# A nanobody against the acyltransferase YncA

The surface this nanobody covered on YncA, an L-amino acid N-acyltransferase from Haloarchaeobius, combined helices bearing acidic and aromatic side chains with several strands and their neighboring loops. All structures and binding effects described here were computed, so however reasonable they seem, none is a measurement.

Target sequence: MPDYIVREAEQADASGIQRVARAGWHAAYDDAMGSDTVDDCIDDWYDHETVAGAITDDDIDYLVATAEDRVVGYASAGPTDDDRPEAVAGLYSIYVHPDRWGAGIGTTLLERCTGRLRERGFEHLCLRVIATNEVGISFYRSHGFEKTGEEAAELKGQSLDEYEFARAL

Starting nanobody: QVQLQESGGGLVQAGGSLRLSCAASGTNFSKHEMGWYRQAPGKQREWVAGIASDGRTYYADFVKGRFTISRDNAKNTVFLQMNSLKPEDTAVYYCNRGQSPDTYYRLPWGKGTQVTVSS

Predicted starting complex, target first:
């Protein structure tokens, strides 16, 4: 039996989600953005109210992986903005604590998210990833995503290259 | 339910000034970075300026000290003071939450406010 459980997120998971996001972002982005900027982004985008709001939003599928009653991974997905066809969903985030990489947690989270999105009638899944996030890009390619575009992203006054990936559901 | 409303644009002579406002309803943005963006006809929307929740400000290189972003969290409002305007600044200006590198989720874009700078 795996030593982790994937389940729907609950509001009480919000601080565990932030902790995992902080570790994952530092691992992926410190070289590109700087450690202080990463912490600022986490404080902005993973504050308790933002995460709890996303968890209670009926349009968002939010999942956690837990081991020994601790959040070790999470994923969130749902509709994209109005500029995309309605049949296209977005993978908003997927992270596994770096200490737990290689145990299949990310694959299980992604498979559960795609299953839920497919049941909702979505036909395609898109995501954005910083071009220097080699671990993330490798993961997406191994799960059938293909690069569909690139653009500059502006974060805390820094310009970073960002790729768009997509796959059929 | 969540709406962003930009205002303060208009027609102005080169060298003039405008002050743009962006009001949000249906959400509280005081804990988030907010930004101004612009889109000229036939071009992609581009980032102009950002302001962090703690008040730190960031600007695109083309601003060259001419614009100042500020916020009033009590009024859920962000401002862009634009001075020394050039014809190249002609565009529709939009506000939104700062972009996260790993999410598609943004507030819906407002209609923007037109800035037209004549020579």
């Amino acid at each position: 039996m795996p030593d982790y459980i994937v389940r729907e997120a609950e509001q009480a998971d919000a601080s565990g989600i932030q902790r995992v996001a902080r570790a994952g972002w530092h691992a992926a982005y410190d070289d590109a953005m700087g450690s202080d900027t990463v912490d600022d982004c986490i404080d902005d985008w993973y504050d308790h109210e933002t995460v709890a709001g996303a968890i209670t939003d009926d349009d968002i599928d939010y999942l956690v992986a837990t081991a020994e009653d601790r959040v070790v991974g999470y994923a969130s997905a749902g509709p994209t903005d109005d500029d995309r066809p309605e049949a296209v969903a977005g993978l908003y985030s997927i992270y596994v604590h770096p200490d737990r990489w290689g145990a299949g947690i990310g694959t299980t989270l992604l498979e559960r998210c795609t299953g839920r999105l497919r049941e909702r009638g979505f036909e395609h899944l898109c995501l954005r990833v910083i071009a220097t996030n080699e671990v993330g890009i490798s993961f997406y390619r191994s799960h059938g995503f293909e690069k569909t575009g690139e653009e500059a992203a502006e974060l805390k006054g820094q310009s970073l290259d960002e790729y768009e990936f997509a796959r059929a559901l | 339910q969540v709406q962003l409303q930009e205002s303060g644009g208009g027609l102005v002579q080169a060298g003039g000034s405008l002050r743009l406002s962006c009001a949000a309803s249906g959400t509280n943005f005081s804990k988030h970075e907010m930004g101004w963006y612009r889109q000229a006809p036939g071009k992609q929307r581009e980032w102009v300026a950002g302001i962090a929740s703690d008040g730190r400000t960031y600007y695109a290189d083309f601003v060259k000290g001419r614009f100042t972003i500020s916020r009033d969290n009590a009024k859920n409002t962000v401002f862009l003071q634009m001075n020394s305007l050039k014809p190249e600044d002609t565009a529709v200006y939009y506000c939104n939450r700062g972009q996260s590198p790993d999410t598609y989720y943004r507030l819906p874009w407002g209609k923007g406010t037109q800035v037209t700078v004549s020579s």

Residues are numbered sequentially along each chain, without an antibody numbering scheme. In the starting model, the binder's first two recognition loops, CDR1 and CDR2, met the target around D40, D44 and K156. The third, CDR3, reached past the target's W45 and W25 to the strands carrying Y92 and R128.

A script chose the substitutions, all in the binder. Each candidate was built on and compared with the baseline, the best design up to that point.

## E33A

E33, in CDR1, packed against the target's K156 and formed a salt bridge with it, while lying near the like-charged D44. The predicted interaction with the target suffered, and the starting design remained the baseline. No reliable pose emerged. Alanine cannot pair with lysine, and losing that attraction probably outweighed any relief from repulsion.

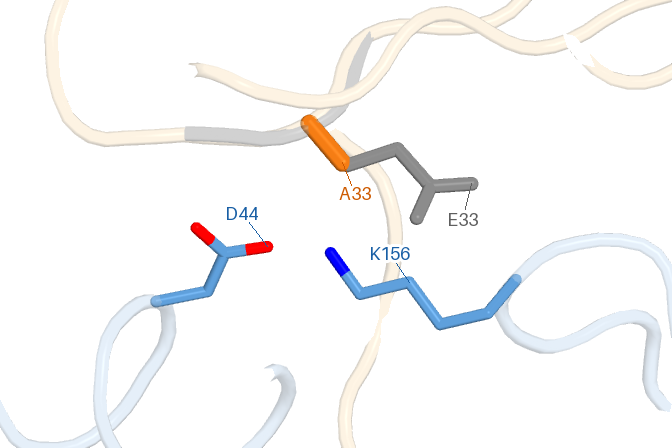
E33A, laid onto the earlier pose near target D44 and K156, with the old side chain gray, the new one orange and target residues blue. Throughout, dashed lines are the polar contacts of just the one model drawn; the text goes by what most predictions agree on, which may be fewer bonds.

## G98S + D102E

In CDR3, G98 grazed the target's W45, while D102 packed against and hydrogen-bonded to the target's W25 and Y95. My read: probably a large gain in predicted affinity. This candidate became the baseline.

S98 made a backbone hydrogen bond to W45, and E102 kept the bond to Y95 while exchanging W25 for the target's Y29. Serine may have steadied the loop, and glutamate has a longer reach, but neither substitution was tested alone.

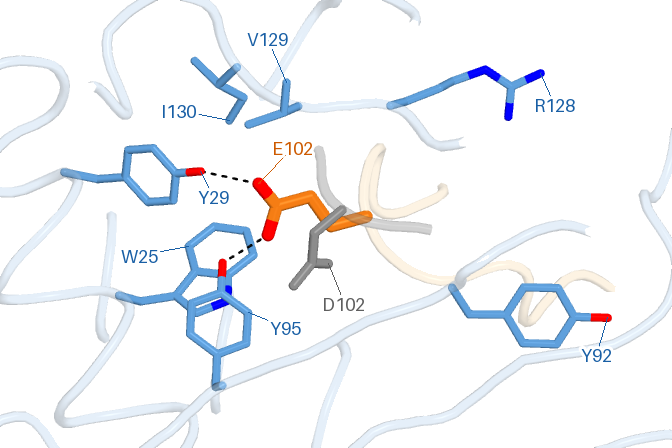
D102E among target W25, Y29, Y92 and Y95.

## A52M

A52, in CDR2, had no consistent contact with the target. A52M was predicted to be favorable for binding and was carried forward. Methionine packed against the target's D40 and K156, so its long, flexible side chain probably filled space that alanine had left empty.

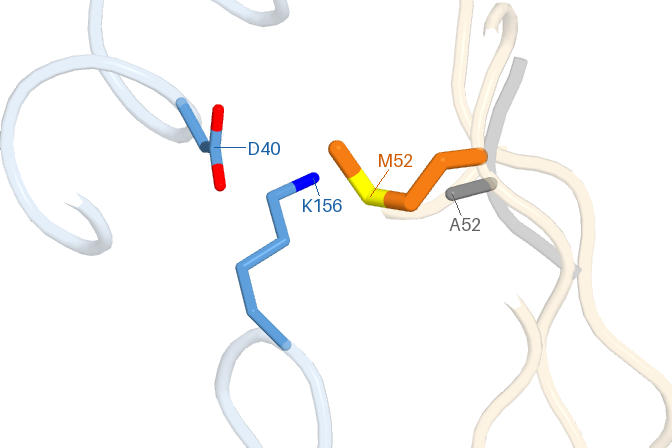
A52M beside target D40 and K156.

## Y104R

Y104, in CDR3, packed against the target's T80, R84 and C126 through R128, and hydrogen-bonded to its R84 and E164. Swapped into the baseline, Y104R left predicted binding about the same and was not adopted. Arginine packed against R128 despite their shared charge. The contacts do not explain why giving up so much cost so little.

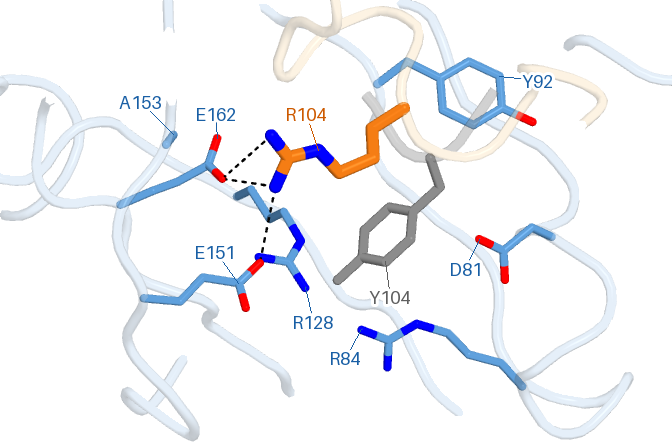
Y104R near target R84, Y92 and R128.

## S100I + R106Q

In CDR3, S100 packed against the target's W45, and R106 formed a salt bridge with the target's D81 while sitting near its R128. Relative to the baseline, this pair made a poorer predicted binder and was dropped.

I100 still met W45, but Q106 only brushed D81. The lost charge pair or the branched isoleucine could have been responsible, and new contacts from the binder's R97 and E102 evidently did not compensate.

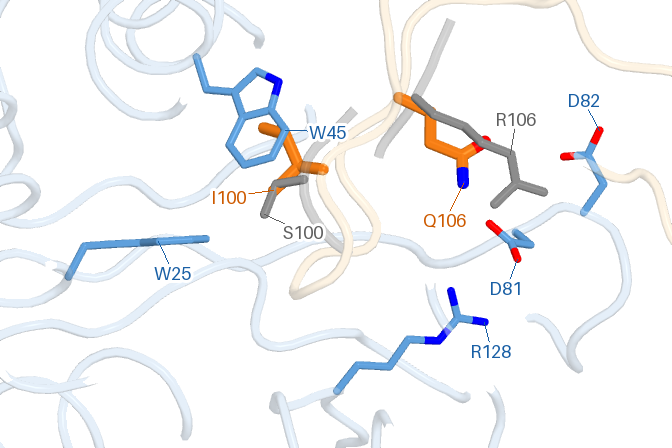
S100I + R106Q with target W45, D81 and R128.

## E33L + R97K

E33 paired with the target's K156 and made a backbone hydrogen bond to its D44. R97, in CDR3, formed a salt bridge with the target's D47 and hydrogen-bonded to its T50 and D44 backbone. The modelled interaction suffered badly, and the baseline stood.

The candidate had no dependable pose. Leucine removed a charge, while lysine kept one but lacked arginine's broad hydrogen-bonding group. Either could have mattered.

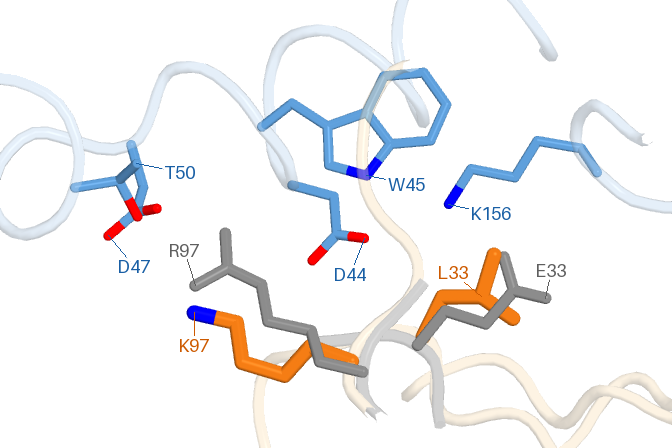
E33L + R97K with target D44, D47, T50 and K156.

## S100F + Y104W

S100 rested against the target's W45, and Y104 lay on the strand carrying the target's C126 through R128. My read: probably a loss in predicted affinity. The pair was set aside.

F100 touched the target's W25, W45 and Y46. W104 packed widely, reaching the target's G90 and Y92, but lacked tyrosine's hydrogen bonds. Broader contact need not mean better fit, and either large ring may have strained the loop.

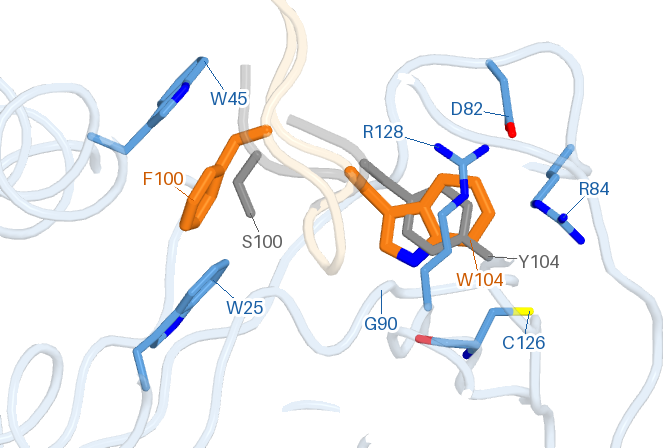
S100F + Y104W among target W25, W45, R84 and R128.

## M52E + E102D

M52 packed against the target's D40 and K156, and E102 hydrogen-bonded to its Y29 and Y95. The pair was predicted to be strongly unfavorable for binding and was discarded.

D102 returned to the target's W25 and Y95. E52 gained a salt bridge with K156 but lay near the target's D44, which lost its hydrogen bonds to the binder's H32. Crowded negative charge is a plausible cause, although the reversion at 102 may also have contributed.

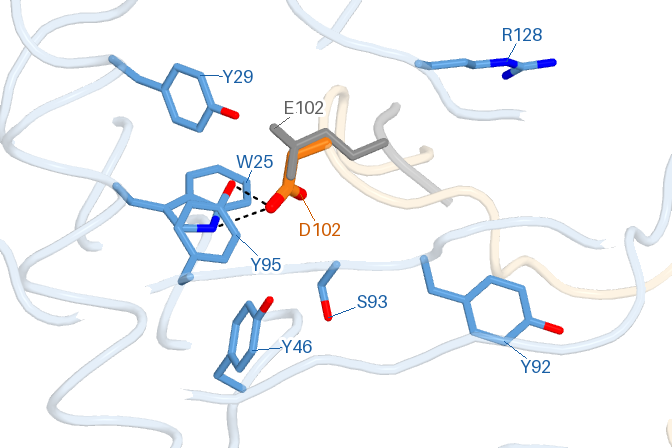
E102D near target W25, Y29 and Y95.

## R97D + Y104F

R97 engaged the target's D44, D47 and T50, while Y104 hydrogen-bonded to its R84 and E164. Swapped into the baseline, these substitutions severely impaired predicted binding and were not kept.

No convincing pose was found. Reversing the charge beside the target's aspartates seems the likelier cause, since position 104 had tolerated arginine, but the loss of tyrosine's hydroxyl was not tested separately.

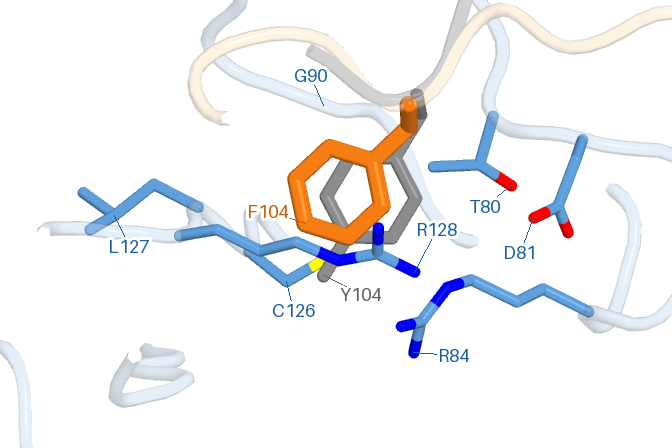
Y104F with target T80, R84, C126 and R128.

## Y105R

Y105, in CDR3, packed against the target's Y92. Relative to the baseline, Y105R made a better predicted binder and took its place.

Arginine preserved that packing and added salt bridges to the target's loop residues D57 and D59. Its long stem and charged tip probably suited an aromatic ring with acids beyond it. Nearby, the binder's T103 gained a backbone hydrogen bond to the target's R128, and P101 reached the target's A153.

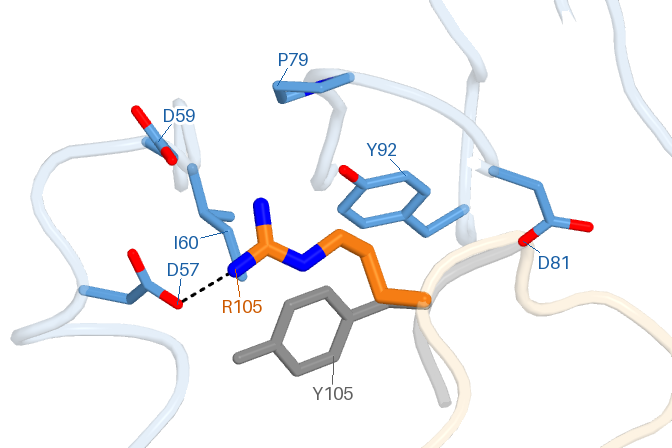
Y105R with target D57, D59 and Y92.

## S98D

S98 made a backbone hydrogen bond to the target's W45. The computed interaction suffered greatly with S98D, so serine stayed.

Aspartate kept that bond and added a salt bridge to the target's K156. However, the binder's H32 and R97 lost their bonds to the target's D44 backbone, and R97 lost its pairing with the target's D47. Extra negative charge seems to have disrupted a more valuable network.

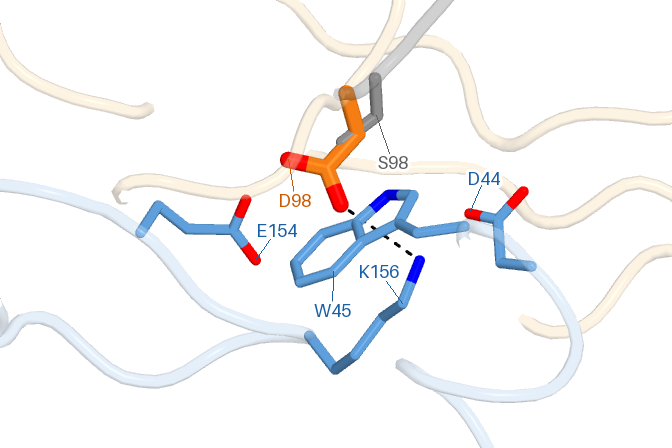
S98D near target D44, W45 and K156.

## P101L

P101, in CDR3, nestled against the target's W45, I130, A153 and L155. My read: probably a steep loss in predicted affinity. The baseline kept proline.

Leucine retained only I130 and L155, and the binder's T103 and Y104 lost hydrogen bonds to the target's R128 and L127. Proline restricts the backbone, so it probably shaped the loop as well as fitting this hydrophobic patch.

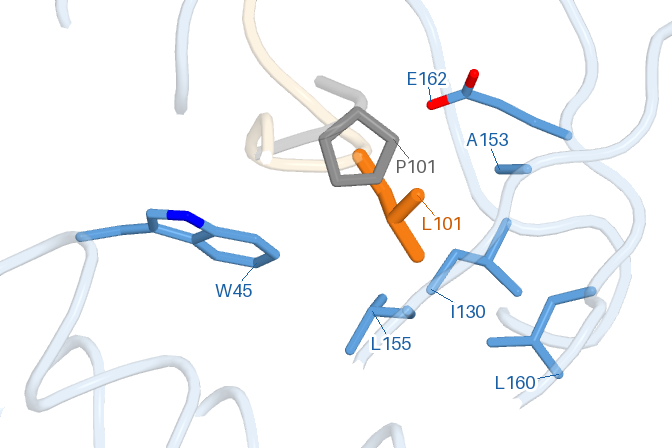
P101L among target W45, I130, A153 and L155.

## S100Y

S100 packed against the target's W45. S100Y was predicted to be highly unfavorable for binding and was not retained.

Tyrosine hardly met W45, while the binder's P101 lost the target's A153 and T103 lost its bond to the target's R128. Bulk here probably displaced the loop, an explanation also consistent with the paired isoleucine and phenylalanine candidates.

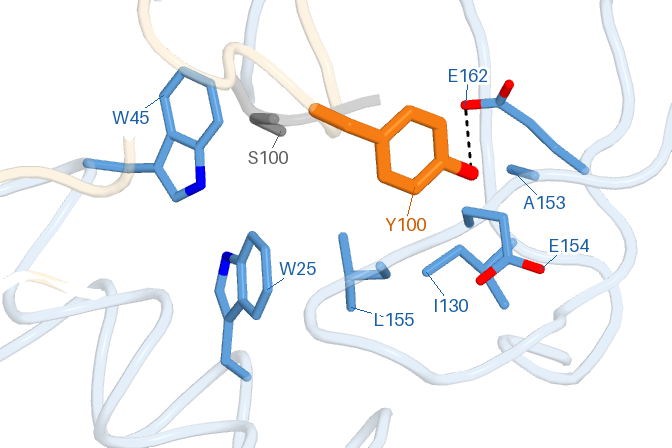
S100Y near target W25, W45 and L155.

## H32T

H32, in CDR1, packed against the target's D44 and hydrogen-bonded to both its side chain and backbone. Swapped into the baseline, H32T sharply impaired modelled binding and was dropped.

Threonine made no lasting contact, probably because it was too short. The binder's E33 and R97 also lost their bonds to D44, suggesting that histidine supported its neighbors.

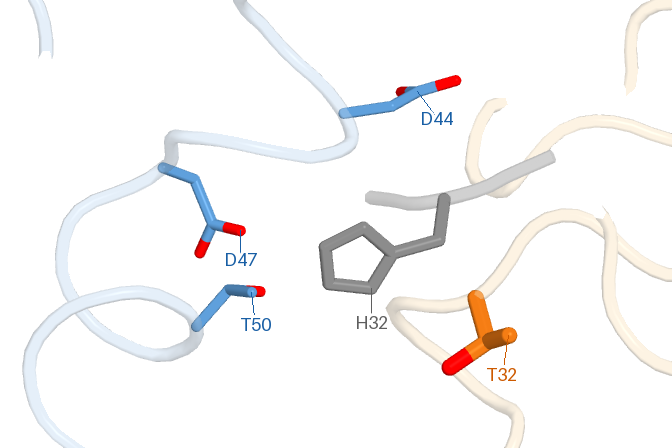
H32T with target D44, D47 and T50.

## Q99I

Q99, in CDR3, only skimmed the target's W45. Relative to the baseline, Q99I made a much poorer predicted binder, so glutamine stayed. No trustworthy pose emerged. Such a faint contact does not explain the result, though isoleucine's branching near the backbone might have altered the loop's shape.

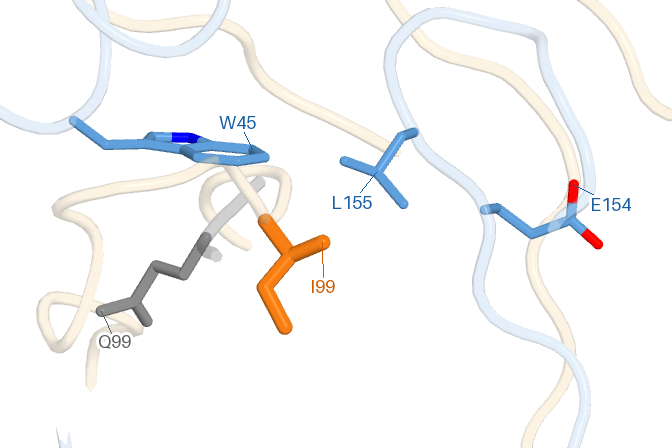
Q99I, laid onto the earlier pose, near target W45, E154 and L155.

## E102Y

E102 hydrogen-bonded to the target's Y95. The predicted interaction suffered with E102Y, and the baseline was unchanged.

Tyrosine packed against the target's W25 and R128 through I130, hydrogen-bonding to its E162 and I130 backbone. But the pose shifted, separating the binder's P101 from the target's W45 and A153 and breaking R97's salt bridge to the target's D47. Accommodating the ring apparently cost more than it returned.

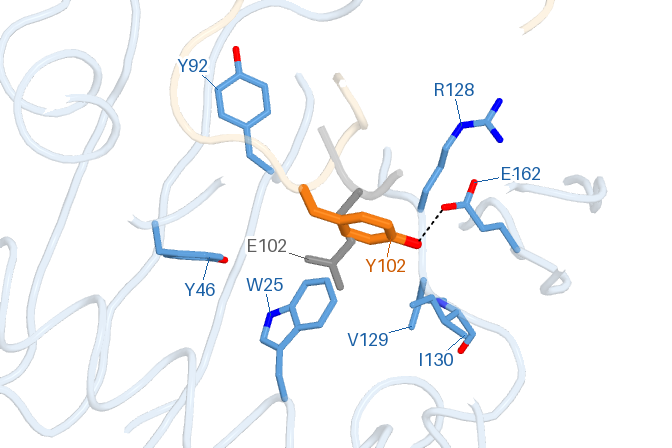
E102Y among target W25, R128, I130 and E162.

## Y104L

Y104 packed against the target's T80, G90, Y92 and C126 through R128, hydrogen-bonding to its E164 and L127 backbone. My read: probably no real difference in predicted affinity. Tyrosine remained in the baseline.

Leucine kept the packing and replaced those bonds with a backbone-to-backbone hydrogen bond to the target's D81. As with arginine, the result suggested that neither the ring nor its hydroxyl was essential.

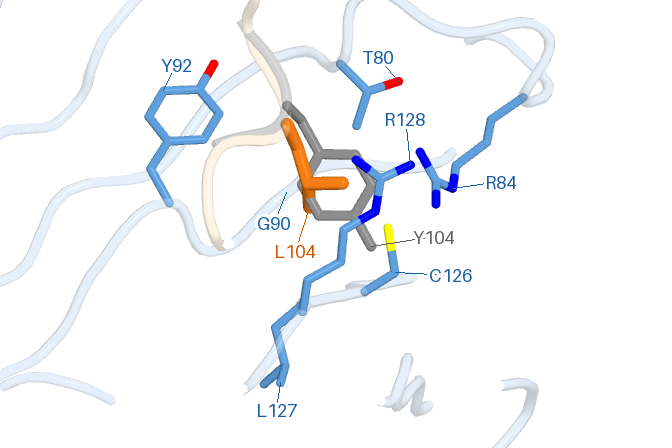
Y104L against target T80, Y92, C126 and R128.

## E33W + Y104N

E33 formed its salt bridge with the target's K156, and Y104 covered the target's surface around Y92 and R128. The pair was predicted to be very unfavorable for binding and was not adopted.

W33 packed broadly, including against the target's D40, D44 and L155, but could not form the salt bridge. N104 hydrogen-bonded to R128 without tyrosine's packing. Either loss may have mattered, although every candidate lacking E33 had fared worse.

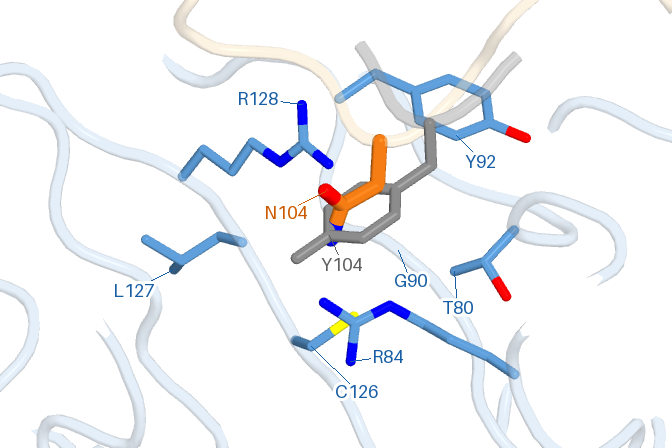
Y104N near target T80, Y92 and R128.

## What this target wants from a binder

The best design carried A52M + G98S + D102E + Y105R. It was predicted to bind far better than the start, with a confidently modelled interface.

Final nanobody: QVQLQESGGGLVQAGGSLRLSCAASGTNFSKHEMGWYRQAPGKQREWVAGIMSDGRTYYADFVKGRFTISRDNAKNTVFLQMNSLKPEDTAVYYCNRSQSPETYRRLPWGKGTQVTVSS

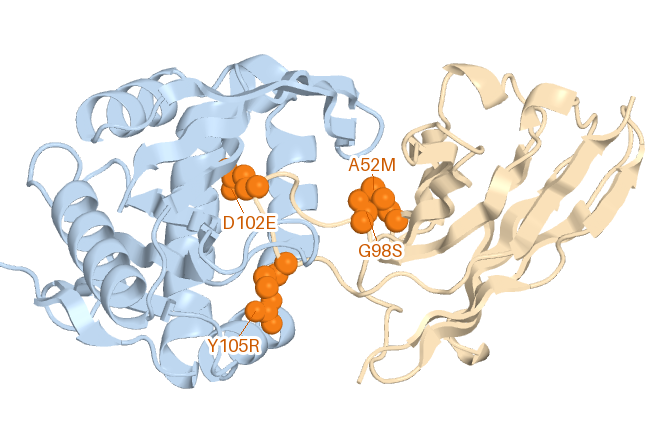
The final complex, with the target pale blue, the binder pale orange and side chains differing from the start shown as orange spheres.

At the target's D44, D47 and T50, the predictions favored the hydrogen bonding and charge pairing of binder H32 and R97, although R97 was only changed in pairs. They also favored glutamate at binder position 33, facing the target's K156, and methionine at 52, against the target's D40. Binder W47, R56 and Y58 made further contacts but were never varied.

In CDR3, the predictions favored small serines at 98 and 100 beside the target's W45, glutamine at 99, and proline at 101 against the hydrophobic patch. Glutamate at 102, adopted together with S98, bonded to the target's Y95. Position 104 accepted tyrosine, leucine or arginine, each able to pack against the target's R128, while arginine at 105 reached the target's D57 and D59.

The predictions argued against extra acids near the target's D44, bulky rings at binder positions 100 and 102, and removing the charge at 33. New contacts tended to pay off only when the existing network and the fit of CDR3 survived.